# Editing a minibinder against the inhibitor of sigma-G Gin protein

The target was the inhibitor of sigma-G Gin protein from Bacillales.

Target sequence: MTSIIDRMISINNYKNKVKWCVICDQGWVEILKEAKSNKLILCCSECESTWEHPNYVHNAEKASSTDELLVEPDDDEIKHWEKYIIER

Starting binder: SKAERARLERAAQELMAKLEEHRERLVRDHIINITERKAIKIFFRWMAANGLPEISQLSFEVVEEFDFSILLAEAEKIKARVDEFRGRLLQ

This is the structural model for those sequences.
């Protein structure tokens, strides 16, 4: 298990940014993972709107929300979505 | 150092416990839900605003100084901003 401090550093750094949020215009949409299903998800750092795929993050009408616990995926888990990341 | 890292981990654990307690109160008392990630971001933004921009400056004293009512204020501000944007989108 990753230490609490390492998790906080990751959260504070916007590691896997995909797009500036079209809903709130205040945060970055990041790649995260649902802890239960291990399914990747896009989530805004400020308003926490979610999308199911990077291709949809520009579309406010496809945004949703979730009550699921979201955690940081590792690099192997996001490999197929790396091309959508703007900056590491 | 190992001792400094251990102290930092203990302070971080205390912070996480307090954030969870207050997040649960937000849901119960105000019907507002914020995530653990968002609560952490709000806290560190507060640290930076108070002259403590580095995570290594976290301590039990800093956790005790944090006014957890800030979580409600920030959650309400975010909700208002989202509602305002969605209102403009539908116009």
């Amino acid at each position: 298990m990753t230490s609490i401090i390492d998790r906080m550093i990751s959260i504070n750094n916007y590691k896997n940014k995909v797009k500036w949020c079209v809903i709130c215009d205040q945060g970055w949409v990041e790649i995260l993972k649902e802890a239960k299903s291990n399914k990747l998800i896009l989530c805004c750092s400020e308003c926490e709107s979610t999308w199911e795929h990077p291709n949809y993050v520009h579309n406010a009408e496809k945004a949703s929300s979730t009550d699921e616990l979201l955690v940081e995926p590792d690099d192997d888990e996001i490999k197929h979505w790396e091309k959508y990341i703007i900056e590491r | 150092s190992k001792a400094e890292r251990a102290r930092l981990e203990r302070a971080a654990q205390e912070l996480m416990a307090k954030l969870e307690e207050h997040r649960e109160r937000l849901v119960r008392d105000h019907i507002i839900n914020i995530t653990e990630r968002k609560a952490i971001k709000i806290f560190f933004r507060w640290m930076a605003a108070n002259g403590l921009p580095e995570i290594s400056q976290l301590s039990f004293e800093v956790v005790e100084e944090f006014d957890f009512s800030i979580l409600l204020a920030e959650a309400e501000k975010i909700k208002a901003r989202v509602d305002e944007f969605r209102g403009r989108l539908l116009q």

Every structure and outcome here was computed, not measured in a laboratory.

## E36D/R37K/F85Y

In silico, E36D/R37K/F85Y lowered affinity relative to the starting binder, which remained the working design. Binder Glu36 had paired with target Arg7, Arg37 with target Glu30 and Glu72, and Phe85 had rested against target Ile23. Both charged replacements were shorter, perhaps straining the salt bridges, but the variant could not be placed reliably.

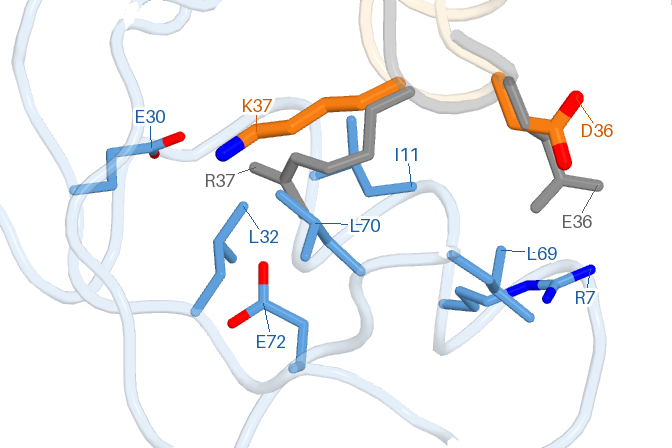
R37K and E36D overlaid on the earlier pose near target Arg7, Glu30 and Glu72, with old side chains gray, new ones orange and target residues blue. Throughout, dashed lines are the polar contacts of just the one model drawn; some don't hold up in repeat predictions, and the text doesn't count them.

## E9W/A12L/K41W

Predicted binding after E9W/A12L/K41W was far weaker, and the edits were dropped. Binder Glu9 and Ala12 had faced the target around Ile4 and Ile5, while Lys41 had hydrogen-bonded to the target's Ile11 backbone. The bulkier replacements may have crowded the interface, although no dependable pose emerged.

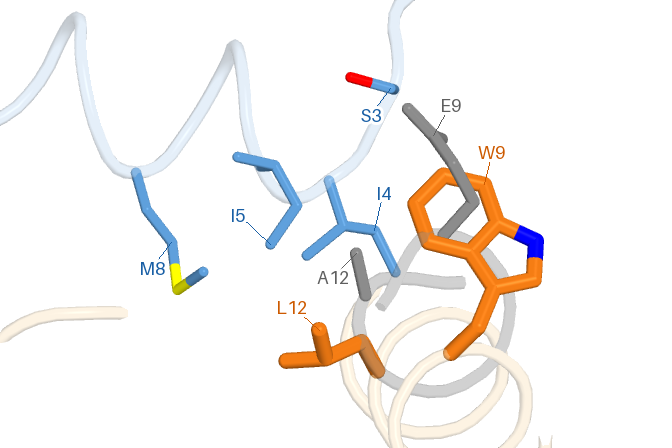
E9W and A12L with target Ser3, Ile4, Ile5 and Met8.

## K41R/F44L/E84R

Computationally, the binder carrying K41R/F44L/E84R bound more favorably and became the working design. In helix 2, Arg41 kept lysine's contacts, reached target Tyr14 and formed a salt bridge with target Glu30. Leu44 retained phenylalanine's contact with target Met8 and added Asn12, while position 84 had no lasting contact either way. Arginine's longer reach and broad charged group plausibly helped, but no edit was tested alone.

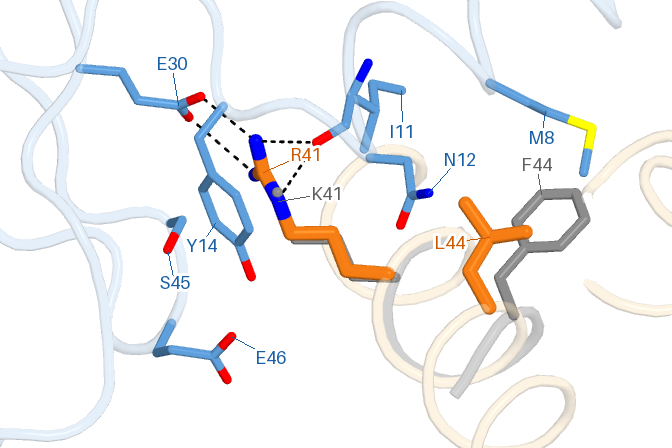
K41R and F44L with target Met8, Ile11, Asn12, Tyr14 and Glu30.

## E9I/R86H

Carrying E9I/R86H, the binder was expected to attach about as firmly as the working design, which was retained. Ile9 gave up glutamate's hydrogen bonds to target Ser3 and the Ile4 backbone, and only grazed Ile5. His86 lost arginine's bonds to target Ser49 and Ser64, merely brushing Ile23. Binder Arg5 also disengaged. These losses left the unchanged outcome unexplained.

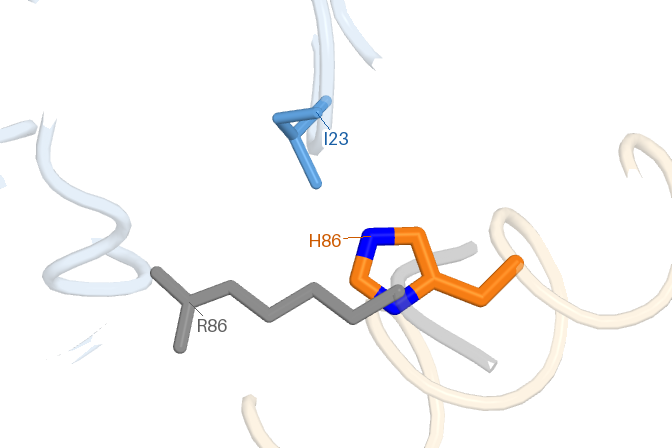
R86H near target Ile23, with the old binder overlaid on the new pose.

## R41N/R81L/F85M

In silico, R41N/R81L/F85M reduced affinity and was set aside. Short, neutral Asn41 still touched target Ile11 but lost the backbone hydrogen bond and the Glu30 salt bridge, a plausible cost. In helix 4, binder position 81 moved from target Gln26 to Cys24, and Met85 preserved the contact with target Ile23.

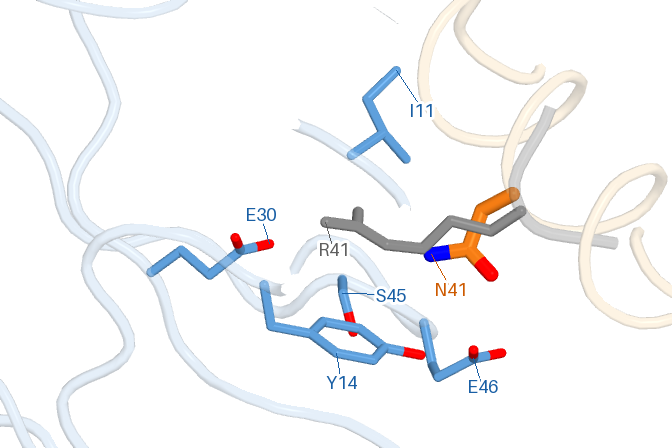
R41N with target Ile11, Tyr14 and Glu30.

## K2Q/L52R

Modelled binding after K2Q/L52R was stronger, and both edits entered the working design. Neither position, in helix 1 and a loop respectively, held a steady target contact before or after. Elsewhere, binder Lys38 and Arg81 gained salt bridges to target Glu48 and Glu46, and Arg45 bonded to target Tyr14, while binder Ile78 lost its contacts. Any benefit was presumably indirect.

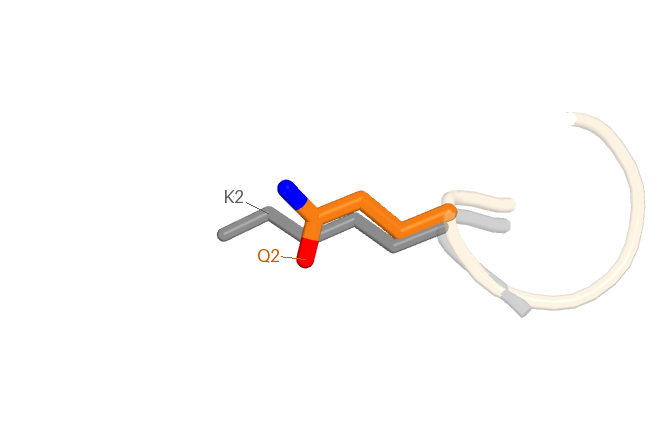
K2Q, with the old binder overlaid on the new pose and no target residue close enough to draw.

## L44R

Computationally, the L44R binder fared far worse than the working design and was discarded. Leu44 had nestled against target Met8 and Asn12. Arginine still touched Asn12, but traded the Met8 packing for a backbone hydrogen bond. The pose shifted, and the newly gained bonds of binder Lys38, Arg45 and Arg81 disappeared. Since phenylalanine and leucine had both fitted here, the site appeared to prefer a hydrophobic side chain to a charge.

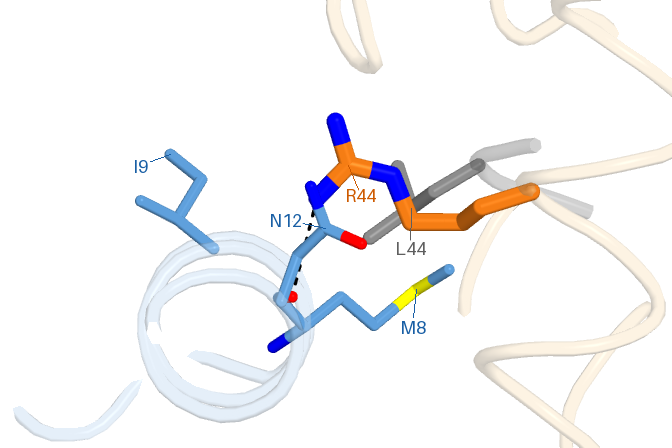
L44R with target Met8, Ile9 and Asn12.

## R86A/L89K

With R86A/L89K, the binder was predicted to attach less firmly, so neither edit was kept. Binder Arg86 had by now settled along a target loop, touching Ser65, bonding to the Thr66 backbone and pairing with Asp67. Alanine made none of these contacts. Lys89 abandoned leucine's packing against target Ala63 and Ser64 and only skimmed Ala60 and Glu61. Either change could have loosened the end of helix 4.

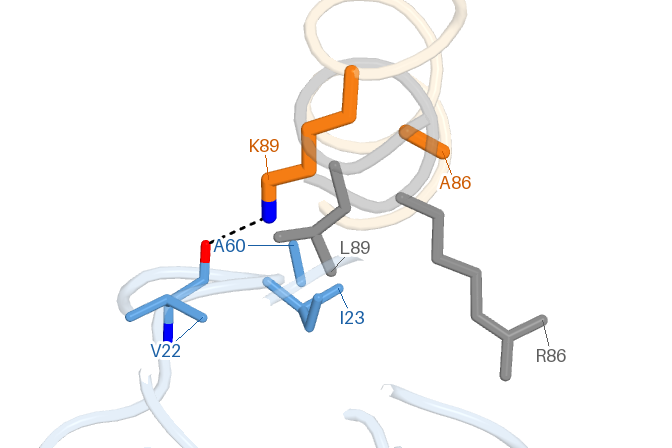
R86A and L89K near target Val22, Ile23 and Ala60, with the old binder overlaid on the new pose.

## T35L

In silico, T35L lowered affinity and was not adopted. In the loop before helix 2, Thr35 had only brushed target Leu69, whereas leucine packed against target Leu70. The added hydrophobic contact did not explain the decline. Threonine, which hydrogen-bonded to target Glu48 in some models, may have suited this loop better.

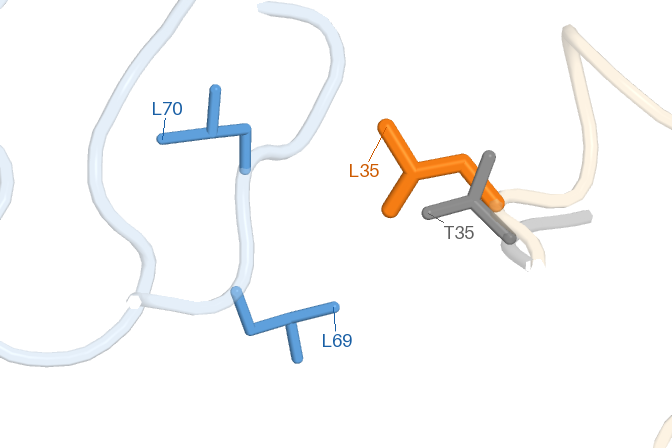
T35L with target Leu69 and Leu70.

## R5K/E14L/S59T

Predicted binding after R5K/E14L/S59T was weaker, leaving the working design unchanged. Binder Arg5 had hydrogen-bonded to target Ser3, touched Ile5 and paired with Asp6. Lysine kept the charge but sustained none of these contacts, and positions 14 and 59 remained unengaged. Arg5 was a tempting explanation, but its contacts had also vanished with E9I/R86H at no apparent cost.

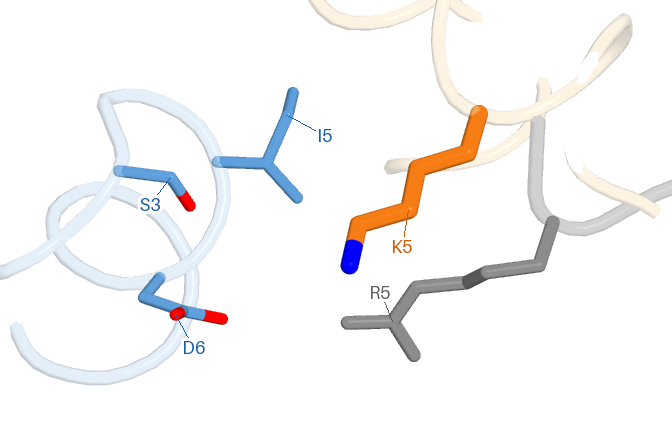
R5K with target Ser3, Ile5 and Asp6.

## V27K

Computationally, the V27K binder compared favorably with the working design and replaced it. Neither valine nor lysine at this helix 1 position made a steady target contact, so the contacts offered no explanation. Lysine's greater helix propensity, or its positive charge opposite an acidic target, might have contributed.

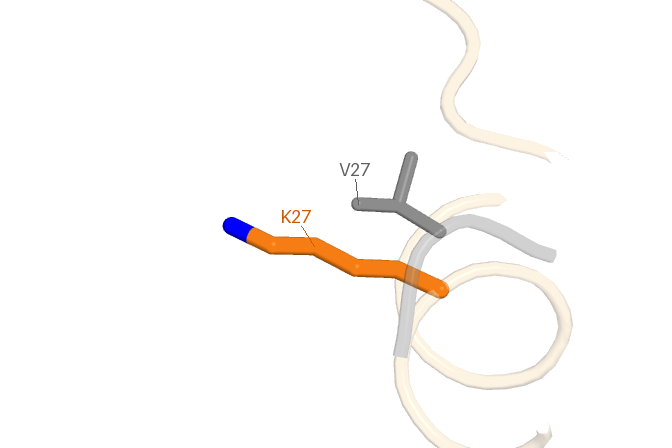
V27K, with no target residue close enough to draw.

## R37K

Carrying R37K alone, the binder was expected to attach far less firmly, and arginine was retained. Lysine preserved the salt bridges to target Glu30 and Glu72 and the packing against Ile11 and Leu32, losing only the packing against Glu72. Elsewhere, binder Lys38 switched from target Glu48 to Glu46, and Arg81 lost its salt bridge. These modest changes hardly explained so large a drop, though arginine's flat guanidinium group may have spanned the glutamates better. The result also made R37K a suspect in E36D/R37K/F85Y.

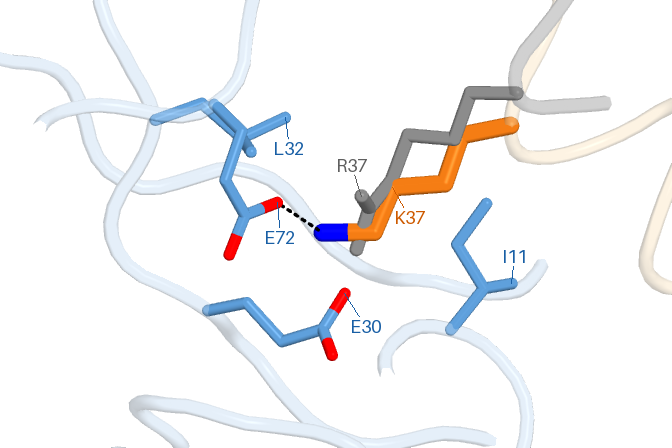
R37K with target Ile11, Glu30, Leu32 and Glu72.

## Q13A/R23I/R41K

In silico, Q13A/R23I/R41K sharply reduced affinity and was dropped. Ala13 retained only a trace of glutamine's contact with target Ile4, and binder position 23 stayed unengaged. Lys41 bonded to target Tyr14 but lost arginine's hold on Ile11 and Glu30. This fitted a preference for arginine at 41, although the other edits could have contributed.

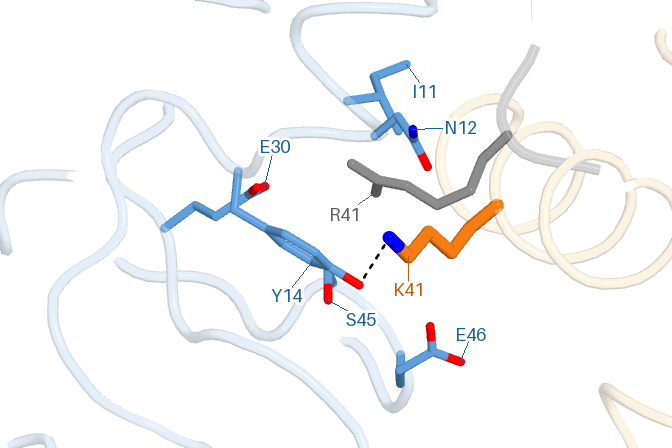
R41K with target Ile11, Tyr14 and Glu30.

## E9A/Q13F

Modelled binding after E9A/Q13F was much weaker, and neither edit was carried forward. Binder Glu9 had hydrogen-bonded to target Ser3 and the backbone of Ile4 and Ile5, as acidic side chains often do at the start of a helix. Alanine lost all of this, while Phe13 touched target Ile4 as glutamine had. Because E9I/R86H had been tolerated, the missing bonds were an incomplete explanation; alanine's small size or phenylalanine's bulk may have mattered.

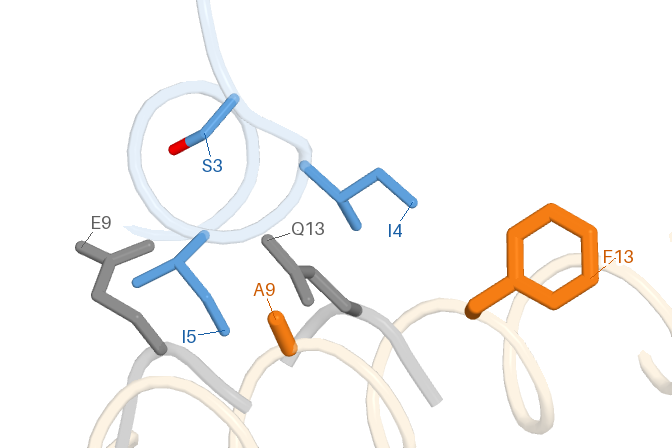
E9A and Q13F with target Ser3, Ile4 and Ile5.

## I40L/L89I

Computationally, the I40L/L89I binder bound less favorably, and the working design stood. Leu40 met target Ile11 as isoleucine had, but Ile89 lost leucine's contacts with target Ala63 and Ser64. Binder Glu9 also lost its backbone hydrogen bonds to the target. Side-chain branching seemed to matter, although the two swaps could not be separated.

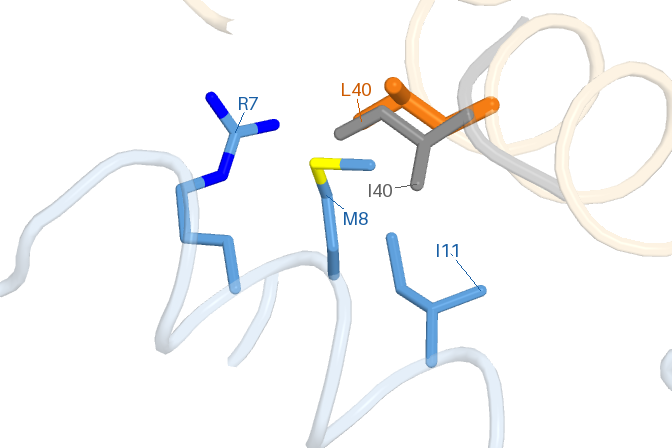
I40L with target Arg7, Met8 and Ile11.

## R41Q

With R41Q, the binder was predicted to attach far less firmly, and the edit was discarded. The variant had no reliable pose. Shorter and uncharged, glutamine could not have reproduced arginine's salt bridge to target Glu30 and may have struggled to span Ile11 and Tyr14. This single edit supported the preference for arginine suggested by the tryptophan, asparagine and lysine variants.

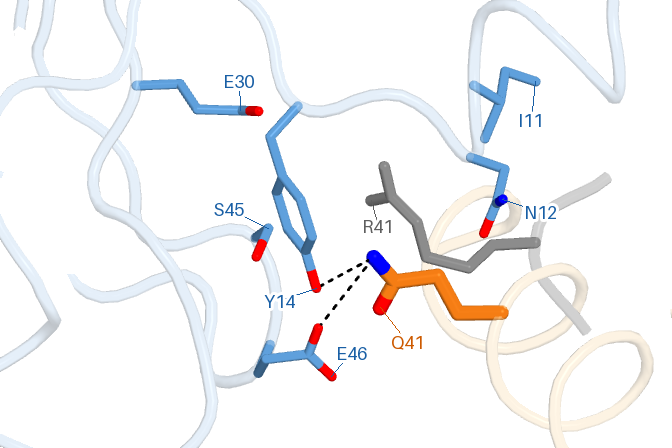
R41Q with target Ile11, Tyr14 and Glu30.

## A12L

In silico, A12L greatly lowered affinity, so alanine stayed. Ala12 had sat against target Ile4 and Ile5. Leucine kept both and reached Met8, but neighboring binder Glu9 lost its hydrogen bonds to target Ser3 and Ile4. The larger side chain probably wedged the helices apart, which may also have happened in E9W/A12L/K41W.

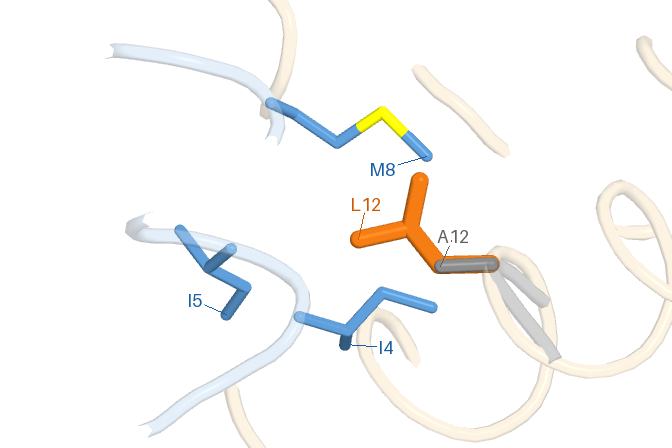
A12L with target Ile4, Ile5 and Met8, with the old binder overlaid on the new pose.

## The final design

The best design carried K2Q/V27K/K41R/F44L/L52R/E84R. It was predicted to bind far better than the starting binder, with a confidently modelled interface.

Final binder: SQAERARLERAAQELMAKLEEHRERLKRDHIINITERKAIRIFLRWMAANGRPEISQLSFEVVEEFDFSILLAEAEKIKARVDRFRGRLLQ

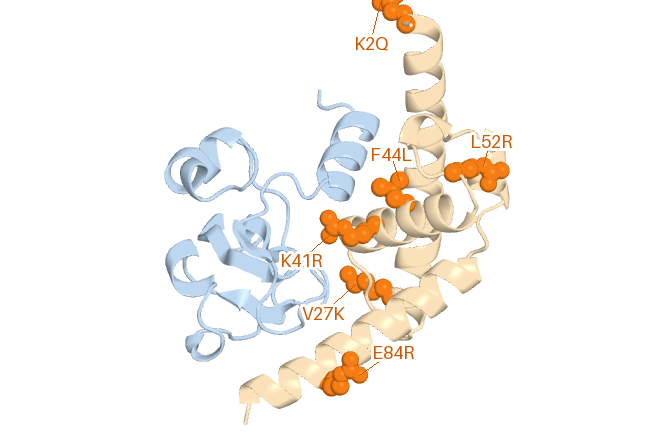
The whole final complex, with the target pale blue, the binder pale orange and side chains that differ from the start as orange spheres.

## What the predictions favored

Against the target's hydrophobic Ile4, Ile5, Met8 and Ile11, the predictions favored close nonpolar packing from binder Leu8, Leu15, Met16, Ile40, Leu44 and Ile55. Single edits argued for keeping position 12 small and position 44 hydrophobic. Binder Arg5 and Glu9 added polar contacts around target Ser3, although their necessity was uncertain.

At the target's acidic Glu30 and Glu72, the predictions favored arginine at binder positions 37 and 41, where it combined salt bridges with packing against target Ile11. Binder Lys38, Arg45 and Arg81 complemented target Glu46 and Glu48, while Glu36 paired with target Arg7. In helix 4, Phe85 covered target Ile23, Cys24 and Cys47, and Arg86 and Leu89 held the target loop from Ala63 to Asp67, with support only from combined edits.

The clearest changes to avoid were added bulk at 12, leucine at 35, lysine at 37, glutamine at 41 and a positive charge at 44. Neither a conserved charge nor an extra hydrophobic contact guaranteed good predicted binding, whereas edits without direct contacts, such as V27K, could improve it.